Substitutions in an antibody Fv against a Bacillaceae GNAT acetyltransferase domain-containing protein

The starting design is an Fv whose heavy-chain loops rest on a target helix, with the light-chain loops covering neighboring strands and loops. All structures and binding outcomes here are predicted, not measured.

Target: MDEITVAQMTFEEISPIVPYVIKGRMRVRNTENTIWFGAKLGDEIVGVVSCVLRRSYVYYNSDFVRKEYRKKGIYARLFEERDKFVLTLNRDLIKAKCTPNSLNHYLKNGFVATAKGRSLTPVERRI

Starting design: VH: QVQLVQSGAEVKKPGASVKVSCKAFGYTFTDHLIHWVRQAPGQGLEWVGWIFPYTGFTNYAQKFQGRVTMTRDTSISTAYMELSRLRSDDTAVYYCARLPRHRDRTYIWGQGTMVTVSS VL: DIQMTQSPSSVSASVGDRVTIACRASESIEDLLNWYQQRPGKAPQLLIYAASRLQSGVPSRFSGSGSGTDFTLTINSLQPEDFATYYCQQLVSMKFTFGGGTKLEIK

A model of the two together, with the target as the first chain:
Amino acid sequence: MDEITVAQMTFEEISPIVPYVIKGRMRVRNTENTIWFGAKLGDEIVGVVSCVLRRSYVYYNSDFVRKEYRKKGIYARLFEERDKFVLTLNRDLIKAKCTPNSLNHYLKNGFVATAKGRSLTPVERRI
Amino acid sequence: QVQLVQSGAEVKKPGASVKVSCKAFGYTFTDHLIHWVRQAPGQGLEWVGWIFPYTGFTNYAQKFQGRVTMTRDTSISTAYMELSRLRSDDTAVYYCARLPRHRDRTYIWGQGTMVTVSS
Amino acid sequence: DIQMTQSPSSVSASVGDRVTIACRASESIEDLLNWYQQRPGKAPQLLIYAASRLQSGVPSRFSGSGSGTDFTLTINSLQPEDFATYYCQQLVSMKFTFGGGTKLEIK
Repeated sequence: MDEITVAQMTFEEISPIVPYVIKGRMRVRNTENTIWFGAKLGDEIVGVVSCVLRRSYVYYNSDFVRKEYRKKGIYARLFEERDKFVLTLNRDLIKAKCTPNSLNHYLKNGFVATAKGRSLTPVERRI
Repeated sequence: QVQLVQSGAEVKKPGASVKVSCKAFGYTFTDHLIHWVRQAPGQGLEWVGWIFPYTGFTNYAQKFQGRVTMTRDTSISTAYMELSRLRSDDTAVYYCARLPRHRDRTYIWGQGTMVTVSS
Repeated sequence: DIQMTQSPSSVSASVGDRVTIACRASESIEDLLNWYQQRPGKAPQLLIYAASRLQSGVPSRFSGSGSGTDFTLTINSLQPEDFATYYCQQLVSMKFTFGGGTKLEIK
């Protein structure tokens, strides 16, 4: 049986998911300081998260799971793998801007809202 | 006791490859980056790259991209660095290291592995 | 890759002198900079982290300052055991580059 695997990936490896992300009206940006984590089912990329190494914090970004694969724990696994990597780094602050759909997961993982946003809620976590 | 123990000295000819091992003791191997740093005789420290043993993902200094490969075997808590197409200016001591971080200033250097490249 | 430039490459000084070593980054690294001391035949030892904070056990005659691109390590009242090579290292990027080193020699 094919299982879903979650791992660090290059942008080239996660790039097949980009059309789905854009259709969901989210941006995809790749820089030299962007680290990607993808979820695969067989050869198919079904979910992605990223982190961006900023000067004084890590920025969590690009949280997306394809519609057909949601509610299967894939997002939680992606979130956990990103967290494990970030703990190896030299930043003690993580920031993100959450959609209504992602906010509760961030709050459950120790993030706090830092302002009241209209479409996006800024959050942070000290580690 | 926390330590990193490296393989022994190597003598190689130009064009060959070398693979240095680094075995970790006394801590959870998969929780920390392993850095590789080299130092040519009489010269400064030069960062070669790191591997994250949990995922196997790597990052290399641009000057070594295409010639260096870092791997690990988590079952024996061992990291490896392989450098190919050796040149005489690759002669150096090669260290593996767990470097200090903001939240954890503990650090460990391996004892170093001398790699000599000569005709 | 972020370039880390140290100056001078070597300095001769006497016991009791005040010595200042410079490190410049090619782009801002905020305060994410470490200083190391390396004695001959030994592995590097951490002196300063976060640009200005002393590591446990490091004598107070060592101090670090700077932020952004320009950093200094200062040794007040140089002691015989301070004759070594000093390195800066940036920790802002995923490529953890060192400066070229500054060798401190007895005059």

Numbering is sequential along each chain. Heavy-chain L33, W50, F52, Y54 and R101 line the target helix from E81 to T88, and heavy-chain T55 and F57 meet target Q8. Light-chain M94 lies against a hydrophobic patch, while both CDR3 loops reach the target loop around N90. The parent sequence is always the best design so far.

(1) Heavy-chain F57→H and light-chain L91→F replace residues touching target Q8 and N90, respectively. The predicted outcome is a strongly destabilized complex. No reliable pose emerges, so contacts cannot show whether the more polar ring at 57 or the added bulk at 91 is responsible.

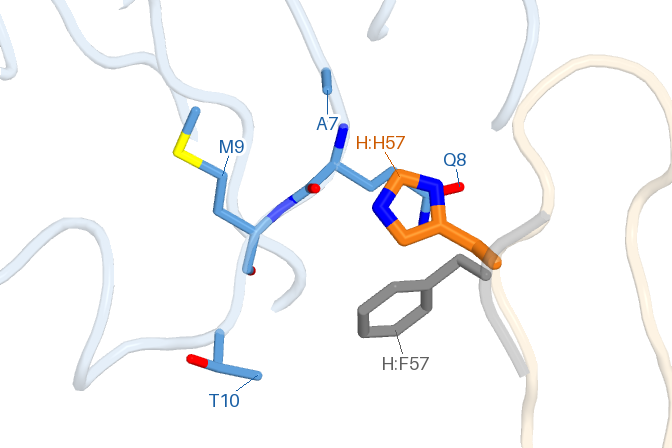
Heavy-chain F57→H overlaid on the parent pose, with the old side chain gray, the new one orange and target A7, Q8, M9 and T10 blue. Each close-up shows one of several predicted models, with close polar atoms joined by dashes; the discussion ignores those that don't recur across predictions.

(2) Light-chain L91→F, beside target N90, now accompanies heavy-chain Y54→S, which removes a ring hydrogen-bonded to target E81 and K84. Predicted binding goes down. The pose is uncertain, though serine is probably too short to reach both helix residues.

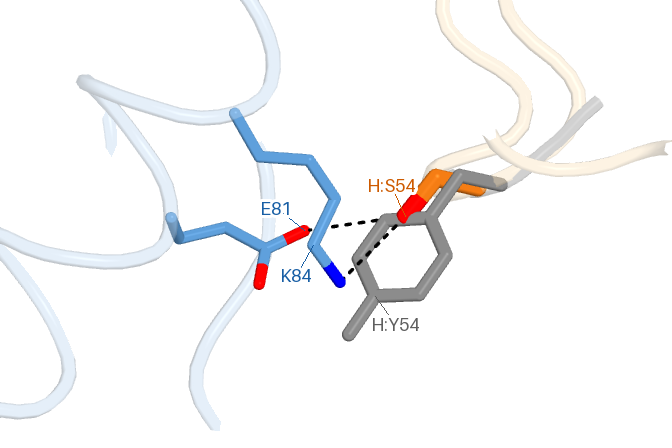
Heavy-chain Y54→S beside target E81 and K84.

(3) Heavy-chain Y54→G removes the same ring, and heavy-chain H102→G alters a residue whose backbone hydrogen-bonds to target N90. On this prediction, the pair would make binding much weaker. The variant cannot be placed with confidence; the glycines may cost both contact surface and loop rigidity.

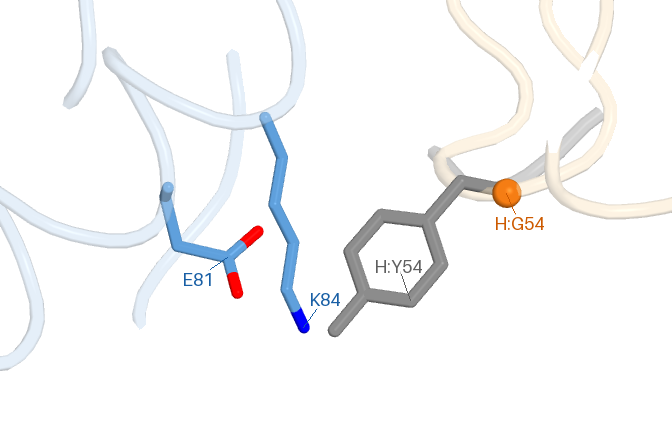
Heavy-chain Y54→G overlaid on the parent pose, near target E81 and K84.

(4) Light-chain E30→D shortens a side chain lying against target R55 and S56, while light-chain S93→N enlarges one that grazes target L53. In consequence, modelled binding worsens. There is no dependable pose to explain why.

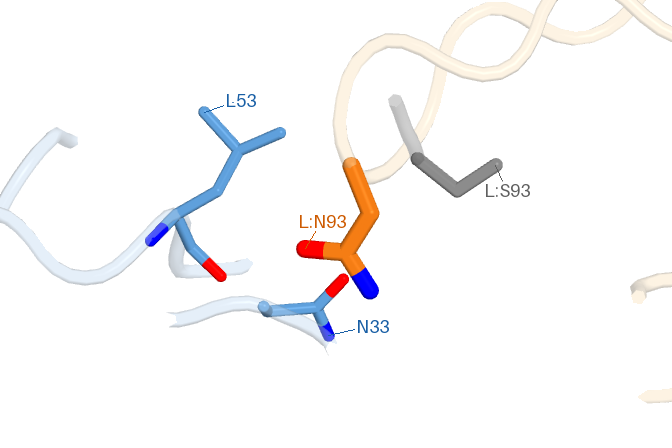
Light-chain S93→N overlaid on the parent pose, near target N33 and L53.

(5) Light-chain E30→D recurs with light-chain M94→L, where methionine contacts target I35, L53, F85 and L89. The computed outcome is a much more stable complex, and this variant becomes the parent sequence. D30 forms a salt bridge with target R55 and L94 keeps target I35 and L53, although heavy-chain Y54 loses its hydrogen bond to target K84. The charge pair, the less flexible leucine or both may account for the gain.

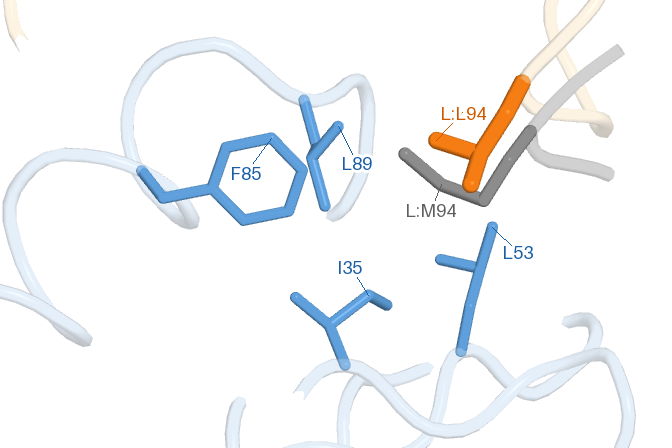
Light-chain M94→L among target I35, L53, F85 and L89.

(6) Heavy-chain F52→A removes a ring resting on target K84, F85 and T88, and light-chain L32→S replaces a residue brushing target R55, N90 and R91. Expected binding drops sharply. The pose is unresolved, but lost aromatic packing on the helix is a plausible cause.

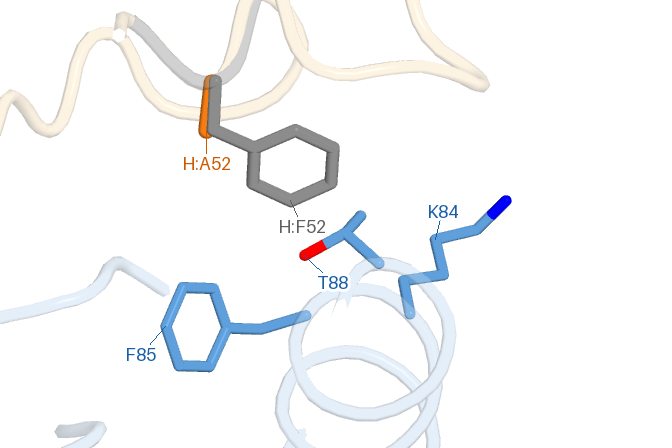
Heavy-chain F52→A overlaid on the parent pose, near target K84, F85 and T88.

(7) Heavy-chain R103→K changes a contact with target L87 and I127, and light-chain S28→T changes a hydrogen-bond partner of target R55. As modelled, they would make binding little different, and neither is kept. K103 still touches target I127 and T28 rests against target R55, suggesting that similar side chains suffice.

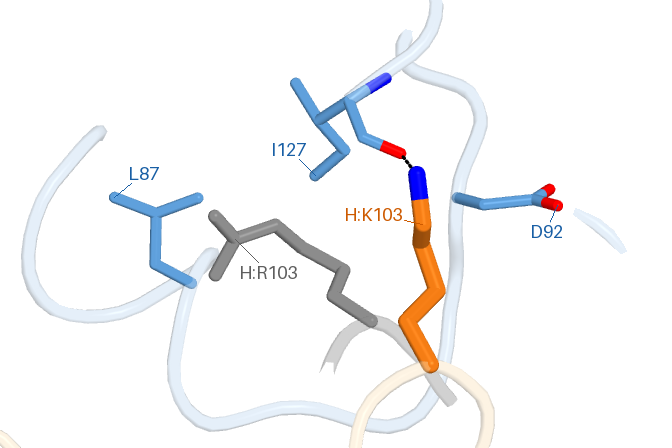
Heavy-chain R103→K with target L87, D92 and I127.

(8) Heavy-chain F52→Y and Y54→H exchange rings along the helix, where F52 touches target K84, F85 and T88 and Y54 touches target E81 and K84. The consequence is greatly improved predicted binding, and both enter the parent sequence. Y52 retains target F85 and T88, and H54 hydrogen-bonds to target E81. Elsewhere, heavy-chain F57 gains target T10 and light-chain L32 gains target R91. Since neither new ring adds a partner, better overall seating may be the reason.

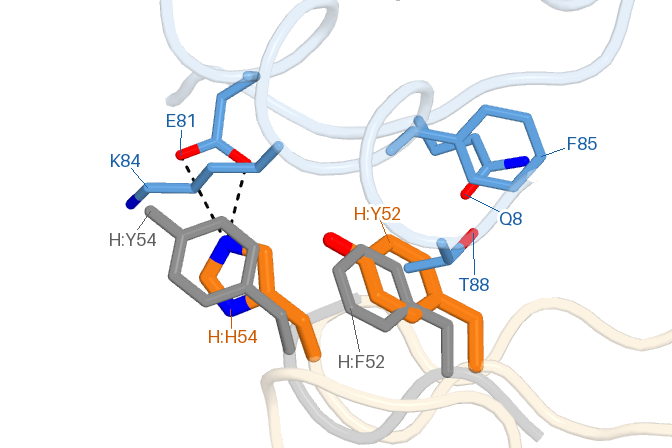
Heavy-chain F52→Y and Y54→H with target Q8, E81, K84, F85 and T88.

(9) Heavy-chain Y107→F affects a residue without lasting target contact, and light-chain L32→Y one that touches target R91. The predicted outcome is an essentially unchanged complex, so the parent sequence stands. F107 stays uninvolved and Y32 adds target N90, a gain perhaps offset as light-chain V92 leaves target R55.

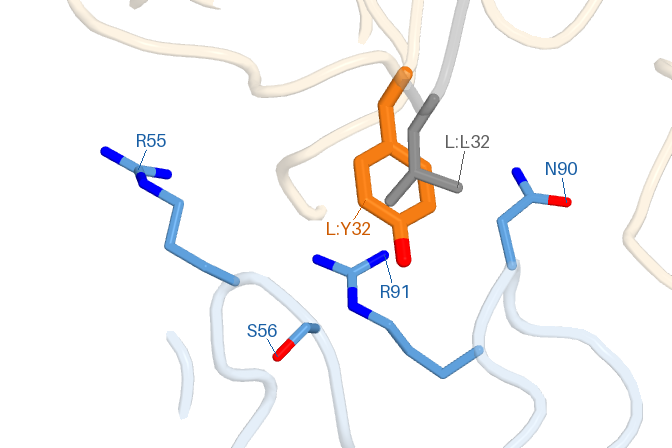
Light-chain L32→Y with target R55, S56, N90 and R91.

(10) Heavy-chain L33→N replaces a contact with target T88, and heavy-chain R103→E reverses the charge beside target L87 and I127. Computed binding falls steeply. N33 still meets target T88, but E103 only skims target L87, and heavy-chain F57 loses target M9 and T10. Burying a polar amide, or placing an acid near target D92, could be costly.

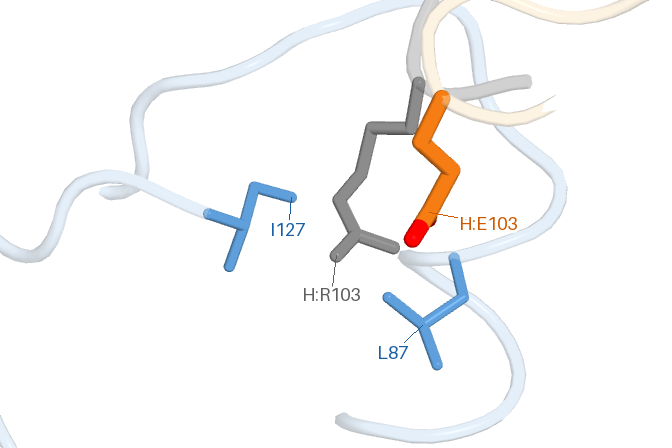
Heavy-chain R103→E beside target L87 and I127.

(11) Light-chain L94→V shortens the residue on target I35 and L53, while light-chain F96→K replaces a ring in faint contact with target N90. By this prediction, binding would be far weaker. V94 keeps only target L53, and K96 merely brushes target L53 and N90. An underfilled patch and an unpaired charge are both possible causes.

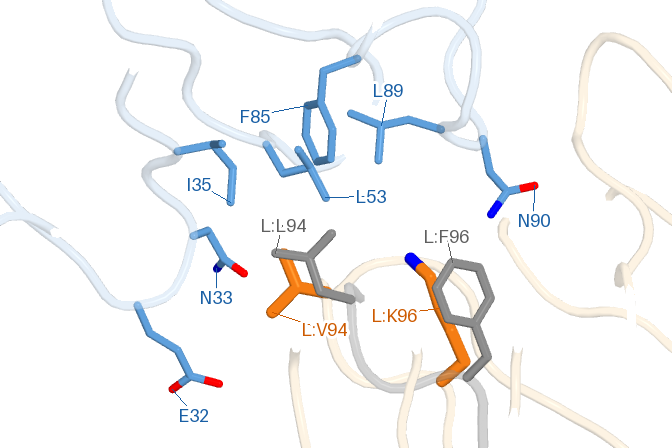
Light-chain L94→V and F96→K with target I35, L53, F85, L89 and N90.

(12) Heavy-chain R103→G strips the side chain lying on target L87 and I127, and light-chain S93→R lengthens one grazing target L53. Here modelled binding worsens markedly. R93 forms a salt bridge with target E32, but G103 makes no steady contact, and a backbone hydrogen bond to target N90 passes from heavy-chain H102 to light-chain L91. The new charge pair apparently cannot compensate for the rearrangement.

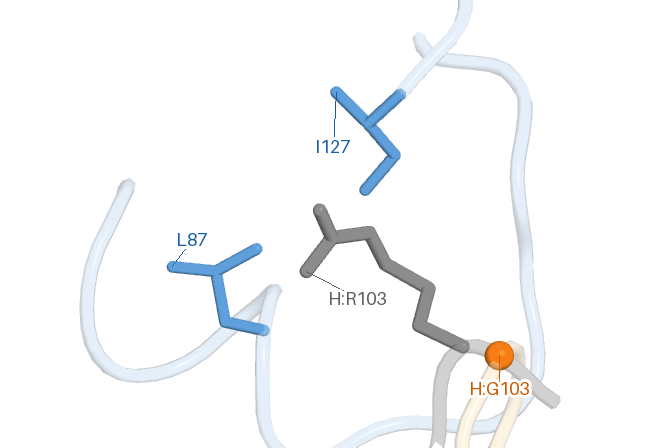
Heavy-chain R103→G beside target L87 and I127.

(13) Heavy-chain F57→L replaces the ring spanning target Q8, M9 and T10, and light-chain L91→D a residue against target N90. The expected outcome is a less stable complex. D91 hydrogen-bonds to target N90 and, through its backbone, R91. L57 keeps target Q8 but shifts toward I35 and F85, and heavy-chain T55 loses its hydrogen bond to target Q8. That shift, or desolvating the aspartate, may outweigh the new bonds.

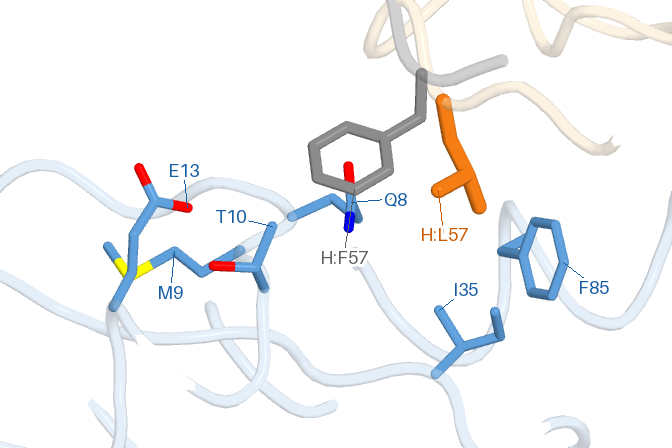
Heavy-chain F57→L with target Q8, M9, T10, I35 and F85.

(14) Heavy-chain R101→G removes a side chain that touches target T88 and hydrogen-bonds to the target L87 backbone; light-chain F96→L trims one grazing target N90. Predicted binding goes up, and both join the parent sequence. G101 touches the target only lightly and L96 has no steady contact. However, heavy-chain H102 trades target N90 for a backbone-to-backbone hydrogen bond with target L87, while heavy-chain W50 and H54 gain target I35 and K84, respectively. Glycine may let the loop settle against the helix end, though its effect is not isolated.

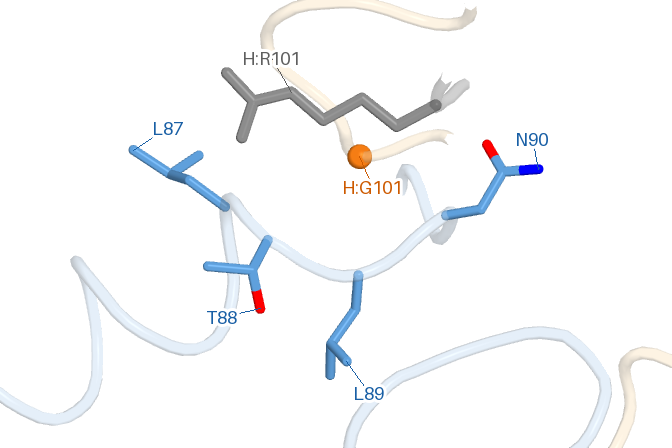
Heavy-chain R101→G with target L87, T88, L89 and N90.

(15) Light-chain V92→Q alters a contact with target R55 and R91, and light-chain L94→K one with target L53 and L89. On this prediction, they would weaken binding greatly. Q92 and K94 hydrogen-bond to the target backbone at R55 and E32, respectively, but heavy-chain H102 loses its backbone bond to target L87. A charge probably suits the hydrophobic patch poorly.

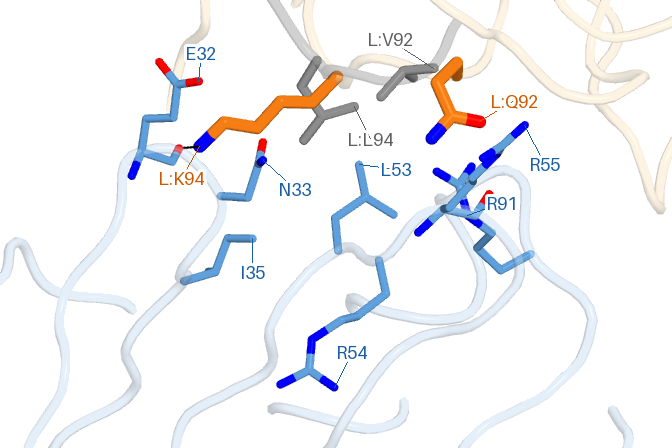
Light-chain V92→Q and L94→K with target E32, I35, L53, R55 and R91.

(16) Heavy-chain G101→R restores arginine where glycine skims target L87 through N90. Heavy-chain H102→G removes a side chain touching target L87 and I127 and hydrogen-bonding to target D92. The consequence is poorer computed binding. R101 regains its bond to target L87, but G102 keeps only a backbone bond to target L89, and heavy-chain R105 loses its salt bridge with target D92. The parent's loop arrangement seems worth more than the arginine contacts.

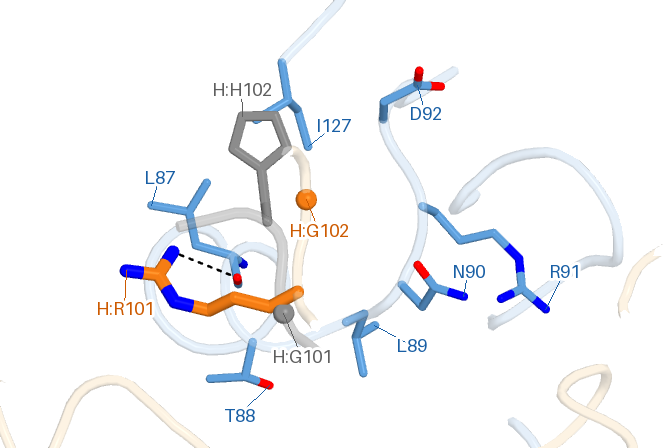
Heavy-chain G101→R and H102→G with target L87 through D92 and I127.

(17) Heavy-chain F57→M replaces the ring on target Q8, M9 and T10, and light-chain L94→H the leucine on target L53 and L89. The modelled outcome is a severely destabilized complex. M57 retains only target Q8, H94 retains only target L53, and heavy-chain H102 loses its backbone bond to target L87. Poorer nonpolar packing at either site could be responsible.

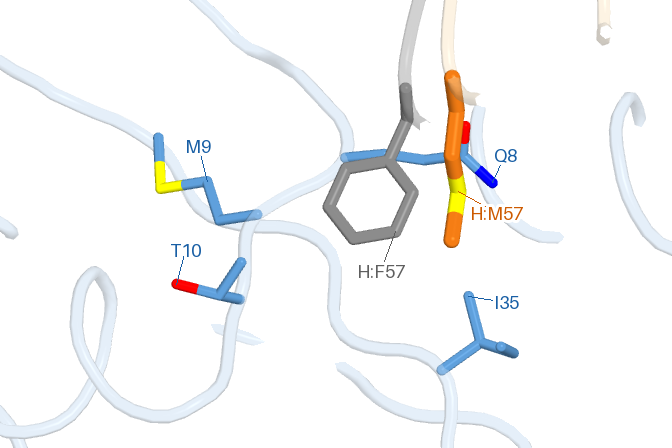
Heavy-chain F57→M with target Q8, M9, T10 and I35.

Variant 14 is the best overall and is predicted to bind far better than the starting design. It carries heavy-chain F52→Y, Y54→H and R101→G with light-chain E30→D, M94→L and F96→L.

Final design: VH: QVQLVQSGAEVKKPGASVKVSCKAFGYTFTDHLIHWVRQAPGQGLEWVGWIYPHTGFTNYAQKFQGRVTMTRDTSISTAYMELSRLRSDDTAVYYCARLPGHRDRTYIWGQGTMVTVSS VL: DIQMTQSPSSVSASVGDRVTIACRASESIDDLLNWYQQRPGKAPQLLIYAASRLQSGVPSRFSGSGSGTDFTLTINSLQPEDFATYYCQQLVSLKLTFGGGTKLEIK

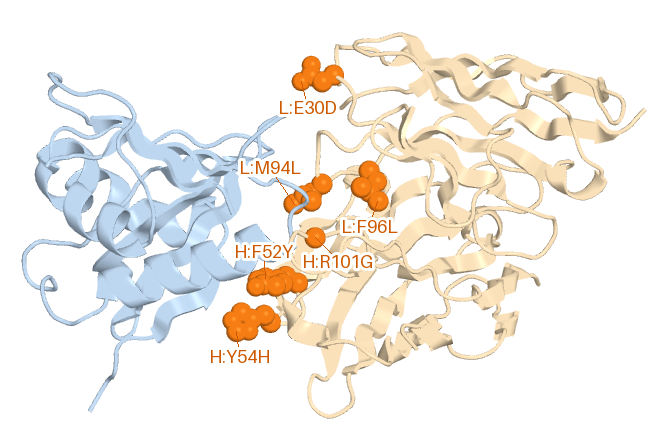
The final complex, with the target pale blue, the binder pale orange and side chains that differ from the start as orange spheres.

Because the substitutions come in pairs, preferences at single positions are inferences. Along the target helix, the predictions favor aromatic residues at heavy-chain 50 and 52, a ring at heavy-chain 54 that hydrogen-bonds to target E81, and leucine at heavy-chain 33. They favor phenylalanine at heavy-chain 57 over target Q8 to T10, leucine at light-chain 94 on the patch around target L53, and aspartate at light-chain 30 near target R55. In the heavy-chain CDR3, they favor G101, with H102 pairing with the target backbone, a long basic residue at 103, and R105 meeting target D92. They disfavor variants that strip the heavy-chain CDR2 rings, put glycine or an acid at heavy-chain 103, put phenylalanine or aspartate at light-chain 91, or make light-chain L94 smaller, polar or charged. New hydrogen bonds and salt bridges do not appear to pay when they unsettle this arrangement.